User: The target is a SLOG family protein from Actinomycetes, possibly a single domain of it: MTDRRILITGSRAWQNGGLIGELLGQQIAYLDAGGTLTVVHGACPRGADAHAAQWVEETAAFYSRPDLTAWRIVAEPHPALWRPAGVFDKAAGFRRNAEMVNLGADLVLAFIRDRSKGATHTAHLAVDAGLVLRVYRETSA

The starting binder is a nanobody of 123 residues: QVQLVESGGGVVQPGRSLRLSCAASGFTDAFYIDGWYRQAPGKQRELVASIASTGGITSYADSVKGRFTISRDNSKNTMYLQMNSLKPEDTAVYYCARIVFESSHPFAPIAYWGQGTQVTVSS

Backbone model:
Amino acid sequence: MTDRRILITGSRAWQNGGLIGELLGQQIAYLDAGGTLTVVHGACPRGADAHAAQWVEETAAFYSRPDLTAWRIVAEPHPALWRPAGVFDKAAGFRRNAEMVNLGADLVLAFIRDRSKGATHTAHLAVDAGLVLRVYRETSA
Amino acid sequence: QVQLVESGGGVVQPGRSLRLSCAASGFTDAFYIDGWYRQAPGKQRELVASIASTGGITSYADSVKGRFTISRDNSKNTMYLQMNSLKPEDTAVYYCARIVFESSHPFAPIAYWGQGTQVTVSS
């Protein structure tokens, strides 16, 4: 059985959830029957992470039907610990991003709205780690 | 107005071959995953093989690897399942399906099904 592990990184302002869903759906094609698609993301409640989380929830429900149990779709959320001692730690997101990259992925999908620092940083880490990276961009109207 | 039509089912002896066809019409989606599913009596429907619309990436269930081959002829908008070395446990109704991942509805794919074609492998 072939499994796939996809790392999503992206702006908290990212709006095109349809693109994220389409790209993740393409990764199902790499699975053998019974295979698992794991979607790794930073668990941000908005933007690219939120779109990916929603897609996983709906698609896992779609494939949980008895007549459609072909693939297993799961999320692997990695929330940042923003207040480790009750005090805001502005570096927590960067550390969480490094952890996700260090776990490895078959593909990294980066969704950068305008010039988002967090998503850009994770994309650079993925390149440095030798991971396959695809970058998608949008700009504010 | 979208339609999937299977053909090519039948009764064959063990060790023989069949080729199933699934003709698609009325679809406009850019990305989809086509597949063959089968349902034996008293069993749940299971994925047998799949083929992506882009790149021709194929996948198979372990029980059919090396015996079955999925392919697509885009000029005819038709996919095929070549079933070799058939066994009695391959006896099932075979359904073609198209799973569409729409960009306008990013959270839930849509399944379209054919009506099924019977494959019976018996001596």

Where does it sit?

Expert: It lies against two helical stretches of the target, around Gly25 to Tyr30 and Gln54 to Tyr63, and the loops that follow them. The binder's CDRs mostly meet the helices, while its framework meets the loops. Numbering is sequential along each chain, with no antibody scheme. All structures and outcomes here are computed predictions, unconfirmed by experiment.

User: What does serine in place of the binder's His105 do?

Expert: His105, in CDR3, has no lasting contact with the target. The variant ranks far better and becomes the template, the design on which further substitutions are made. Ser105 hydrogen bonds to target Gln54 and Glu58, while binder Phe107 leaves Gln54 and the framework gains contacts with target Pro66, Asp67 and Leu68. A small polar side chain probably fits beside this helix more easily than a ring.

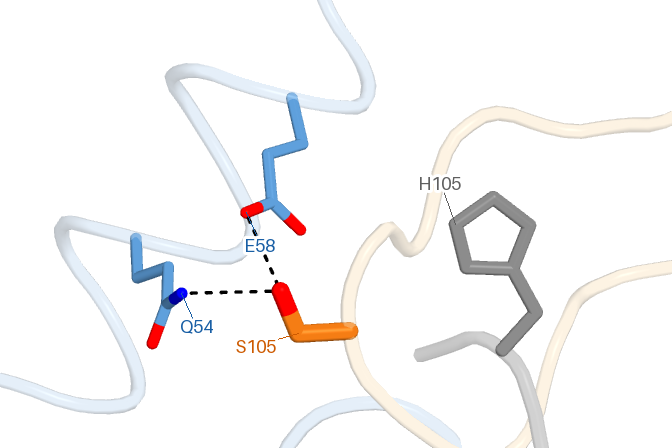
Serine in place of His105 is shown with target Gln54 and Glu58, the old side chain in gray, the new in orange and target residues in blue. Throughout, dashed lines are the polar contacts of just the one model drawn; the description keeps to bonds found in a majority of the models.

User: How about tyrosine in place of Ile99, with asparagine in place of Ala111?

Expert: Both CDR3 residues rest against target Phe62, and Ile99 also meets target Trp71. The pair is predicted to be strongly deleterious. The binder cannot be placed reliably, so there are no new contacts to read. Tyrosine may crowd this aromatic patch, but its effect cannot be separated from that of asparagine.

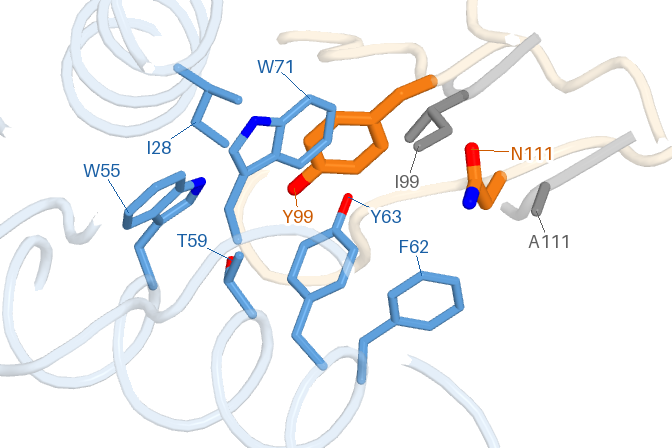
Tyrosine in place of Ile99 and asparagine in place of Ala111 appear with target Phe62, Tyr63 and Trp71.

User: And arginine in place of Phe107?

Expert: This CDR3 ring lies against target Gly18, Trp55 and Glu58, and its backbone hydrogen bonds to Glu58. The substitution is predicted to be neutral, and the template keeps phenylalanine. Arginine retains the backbone bond, but the ring's packing disappears, as do both hydrogen bonds from binder Ser105. The contacts do not explain why these losses cost so little.

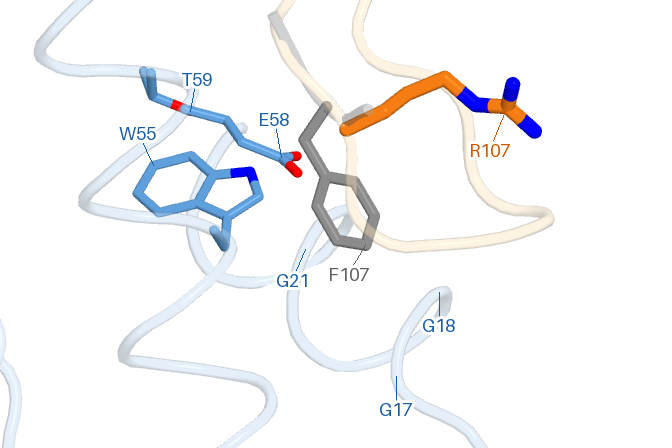
Arginine in place of Phe107 is shown with target Gly18, Trp55 and Glu58.

User: What happens with tyrosine in place of Phe31 and alanine in place of Ile99?

Expert: Phe31, in CDR1, covers target Gly25 and Gln26, while Ile99 touches target Phe62 and Trp71. This variant is far inferior by the score, and its position on the target is uncertain. The added hydroxyl might be hard to accommodate against the helix, or alanine might leave a gap. Either substitution could be responsible.

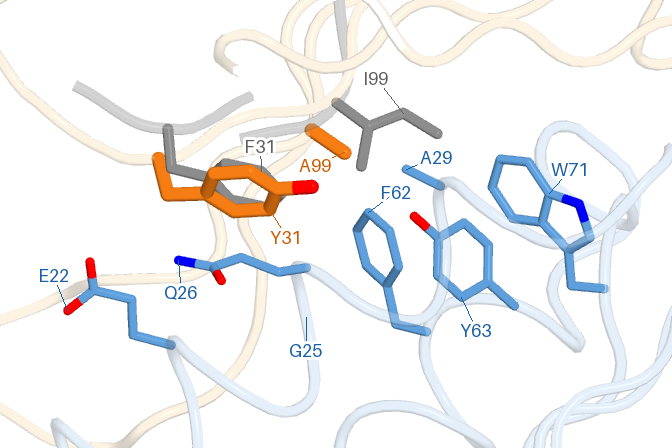
Tyrosine in place of Phe31 and alanine in place of Ile99 are drawn with target Gly25, Gln26, Phe62 and Trp71.

User: What about serine in place of Ile57 and tyrosine in place of Ser103?

Expert: Ile57, in CDR2, sits against target Ala29 and Tyr30, and Ser103, in CDR3, only grazes target Gly18. The variant ranks much worse. Tyr103 lies along target Gly18, Gly21 and Glu22 and hydrogen bonds to the backbone of the latter two, but Ser57 hardly reaches its old partners. Binder Ile99 also loses target Trp71, and binder Ser105 its bond to Glu58. Losing hydrophobic contact at 57 plausibly outweighs whatever tyrosine adds, so new contacts alone are a poor guide.

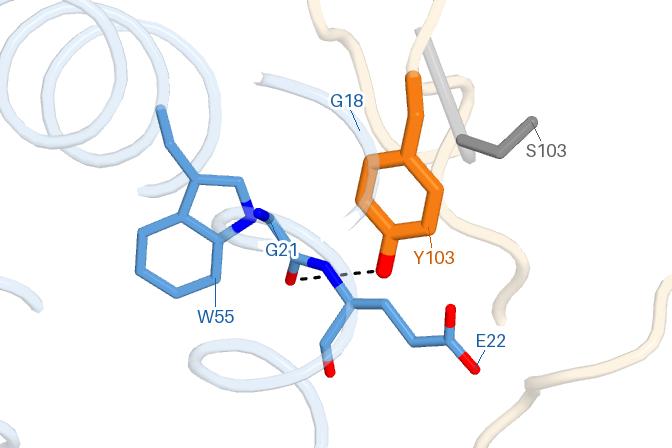
Tyrosine in place of Ser103 appears with target Gly18, Gly21, Glu22 and Trp55.

User: How does glycine in place of Ser105 fare?

Expert: In the template, Ser105 hydrogen bonds to target Gln54 and Glu58. With glycine, the nanobody is less likely to bind, by the model, so serine stays. Gly105 makes no persistent contact, and binder Ile99 slips off target Trp71. Small size alone seems insufficient. The hydroxyl may help, but since the Arg107 variant loses the same bonds without penalty, glycine's extra flexibility may also matter.

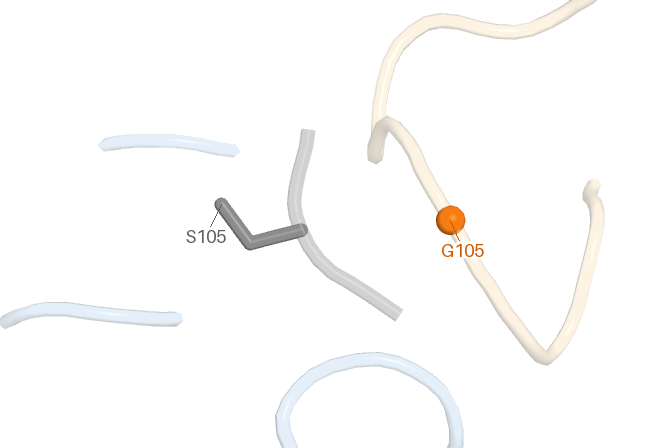
Glycine in place of Ser105 is shown, with no target residue near enough to draw.

User: And alanine in place of Phe101?

Expert: Phe101, in CDR3, presses on target Gly25 and Ile28. This single substitution is predicted to be highly deleterious and leaves no dependable arrangement of the complex. Glycine exposes a flat spot on a helix that a large ring can cover, and alanine is probably too short to do so.

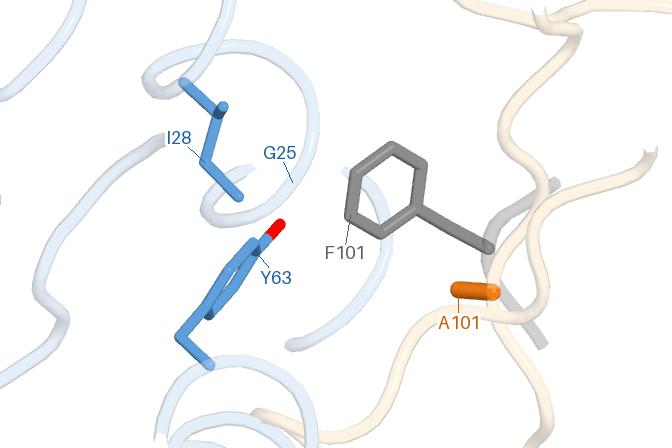
Alanine in place of Phe101 is drawn with target Gly25, Ile28 and Tyr63.

User: What of serine in place of Phe31, proline in place of Ile33 and methionine in place of Ser105?

Expert: On the target, Phe31 meets Gly25 and Gln26, its CDR1 neighbor Ile33 meets Ile28, Ala29 and Trp71, and Ser105 bonds to Gln54 and Glu58. Together the substitutions rank far worse, with no trustworthy placement of the binder. Serine removes a ring, proline constrains the backbone and methionine puts bulk at a polar site. Any of these could contribute.

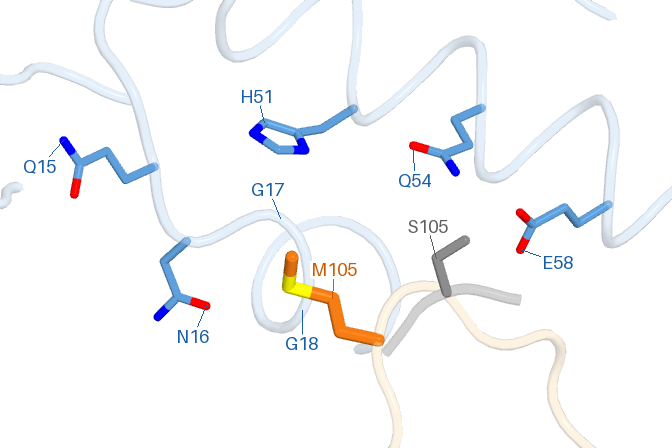
Methionine in place of Ser105 appears with target residues including His51, Gln54 and Glu58.

User: What comes of threonine in place of Ile99, serine in place of Glu102 and aspartate in place of Ala111?

Expert: Ile99 touches target Phe62 and Trp71, Ala111 touches Phe62, and Glu102, also in CDR3, has no regular partner. The variant is far superior by the score, and all three substitutions join Ser105 in the template. Asp111 stays against Phe62 and adds a salt bridge to target Arg65. Thr99 only brushes target Tyr63, and Ser102 remains free. Binder Phe107 regains target Gln54, while Ser105 loses its bond to Glu58. The salt bridge is an appealing explanation, although the three substitutions share the credit.

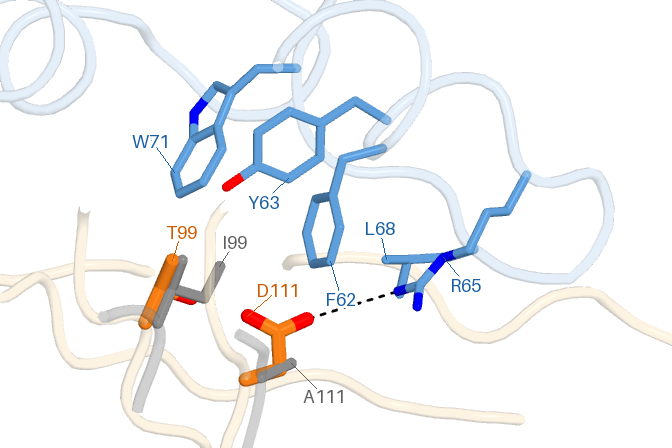
Aspartate in place of Ala111 and threonine in place of Ile99 are shown with target Phe62, Tyr63, Arg65 and Trp71.

User: How about asparagine in place of Pro109?

Expert: Pro109, in CDR3, nestles against target Thr59 and Phe62. By the model, this variant is much less likely to bind. Asn109 keeps Phe62 but loses Thr59, and binder Ser105 no longer bonds to target Gln54. Proline probably supplies both a nonpolar surface and a restraint on the loop's shape.

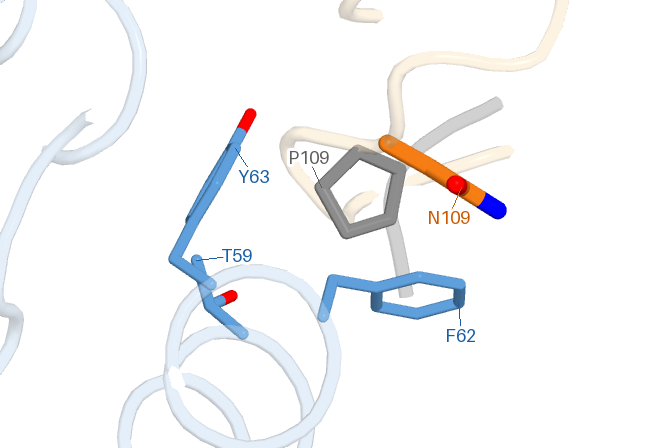
Asparagine in place of Pro109 is drawn with target Thr59, Phe62 and Tyr63.

User: And aspartate in place of Gly56?

Expert: Gly56, in CDR2, does not consistently touch the target. The variant ranks about the same, so the template is unchanged. Aspartate finds no partner either, which suggests that its charge sits outside the interface.

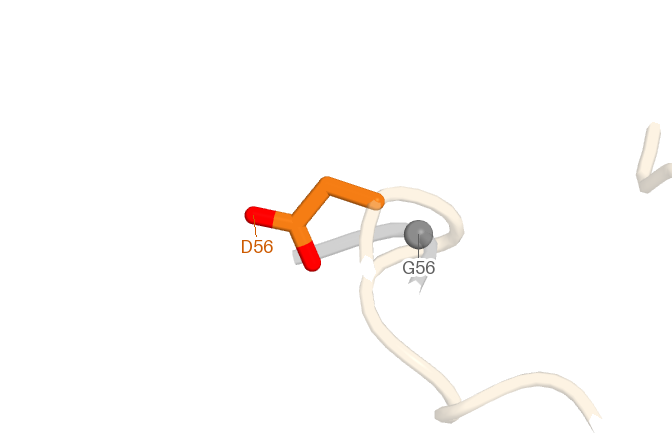
Aspartate in place of Gly56 is shown, with no target residue within drawing range.

User: What about asparagine in place of Ile33, glycine in place of Ser50 and aspartate in place of Ser59?

Expert: Ile33 fits against target Ile28, Ala29 and Trp71. In CDR2, Ser50 skims that same tryptophan, and Ser59 hydrogen bonds to the target backbone at Ala29 and Leu31. The combination is predicted to be severely deleterious, and no well-defined complex emerges. An amide may suit the hydrophobic patch poorly, and a charged aspartate cannot donate hydrogen bonds as serine does, but neither effect is isolated.

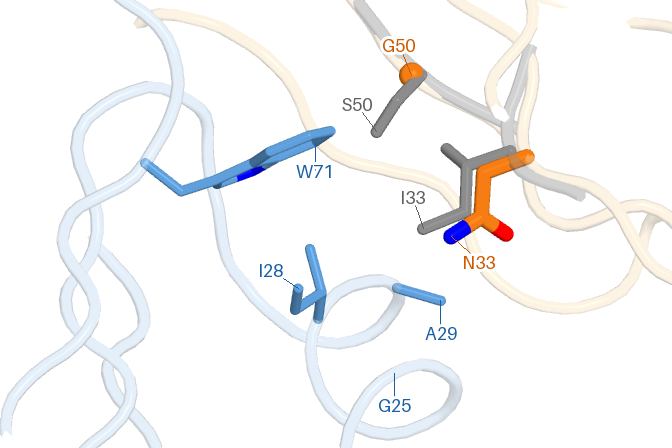
Asparagine in place of Ile33 and glycine in place of Ser50 appear with target Ile28, Ala29 and Trp71.

User: What does tyrosine in place of both Ile57 and Thr99 do?

Expert: Ile57 leans on target Ala29 and Tyr30, while Thr99 lightly touches target Tyr63. The variant ranks far worse than the template, and its binding geometry is unresolved. The rings may be too bulky. Both variants with Tyr99 fare badly, though each carries a second substitution.

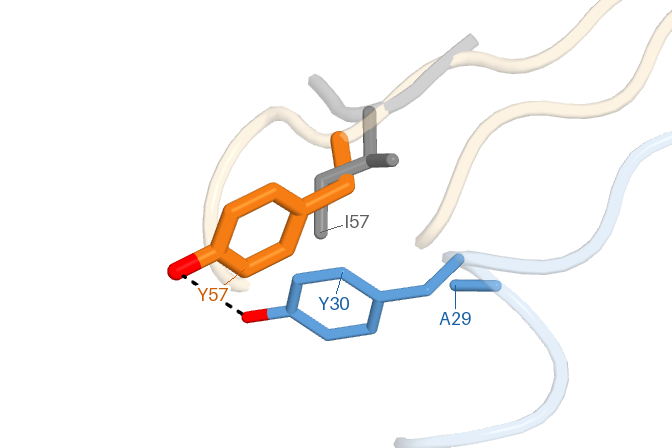
Tyrosine in place of Ile57 is shown with target Ala29 and Tyr30.

User: And tyrosine in place of Phe101, arginine in place of Phe107 and alanine in place of Asp111?

Expert: Phe101 covers target Gly25 and Ile28, and Phe107 now spans target Gly17, Gly21, Gln54, Trp55 and Glu58. Asp111 touches target Phe62 and pairs with Arg65. By the score, the result is greatly inferior. Tyr101 keeps its packing and adds a hydrogen bond to target Tyr63, but Arg107 only grazes Trp55 and Glu58, and Ala111 has no salt bridge. Binder Ile33 and Ser105 also lose target Trp71 and Gln54, respectively. Since Arg107 alone is neutral in an earlier template, suspicion falls on the missing charge or the added hydroxyl.

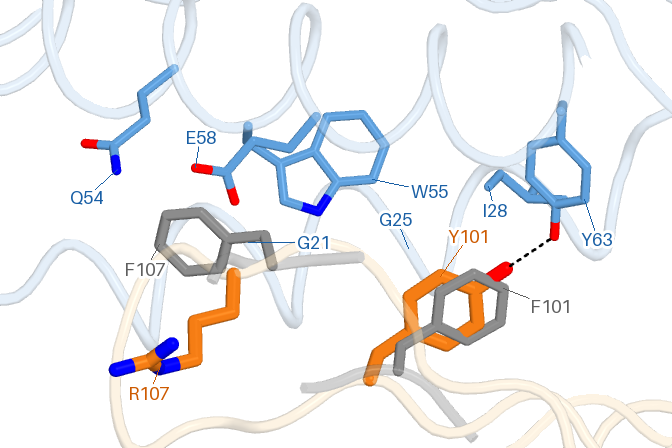
Arginine in place of Phe107 and tyrosine in place of Phe101 are drawn with target Gly25, Ile28, Trp55, Glu58 and Tyr63.

User: What happens with glycine in place of Ala30 and lysine in place of Ser103?

Expert: Ala30, in CDR1, has no stable contact, and Ser103 just reaches target Gly18. This variant ranks better and becomes the template. Gly30 remains without a partner, while Lys103 brushes target Gly18 and Glu22. Attraction between lysine and that glutamate may help, but such faint contacts do not settle the cause.

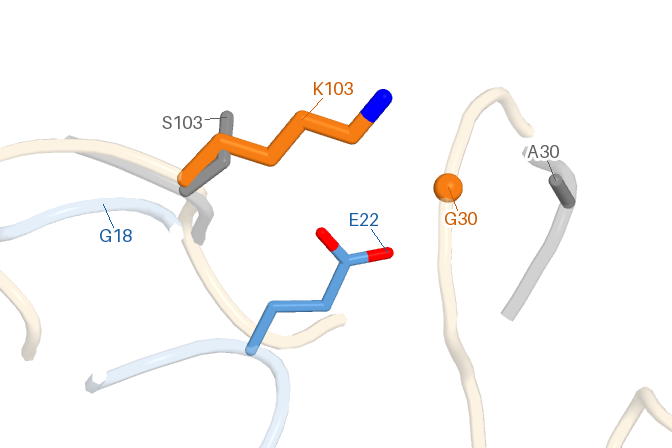
Lysine in place of Ser103 and glycine in place of Ala30 appear with target Gly18 and Glu22.

User: Which design ranks highest overall?

Expert: The one carrying Gly30, Thr99, Ser102, Lys103, Ser105 and Asp111. It ranks far better than the start and has a confidently predicted interface: QVQLVESGGGVVQPGRSLRLSCAASGFTDGFYIDGWYRQAPGKQRELVASIASTGGITSYADSVKGRFTISRDNSKNTMYLQMNSLKPEDTAVYYCARTVFSKSSPFAPIDYWGQGTQVTVSS

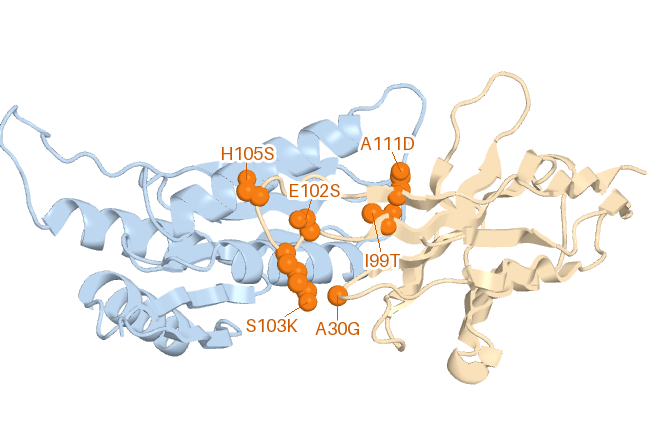
The whole final complex shows the target in pale blue and the binder in pale orange, with side chains that differ from the start as orange spheres.

User: What does this target want from a binder?

Expert: The predictions favor hydrophobic cover for the target helix from Gly25 to Tyr30. Binder Phe101 has the clearest support, while the evidence for Phe31, Ile33 and Ile57 comes from combined substitutions. Along the other helix, they favor a small polar serine at binder position 105 near target Gln54, proline at 109 against target Thr59 and Phe62, and probably aspartate at 111 to pair with target Arg65. Binder Phe107 makes broad contact, yet arginine is tolerated there in one template.

The target's loops are met by binder Ser59 and framework residues, including Gln44, Arg45, Leu47, Lys65 and Trp113, though no variant tests these individually. The predictions argue against alanine at binder position 101, asparagine at 109 and histidine or glycine at 105. Less firmly, they disfavor tyrosine at 99 and small polar replacements for the hydrophobic side chains at 31, 33 and 57.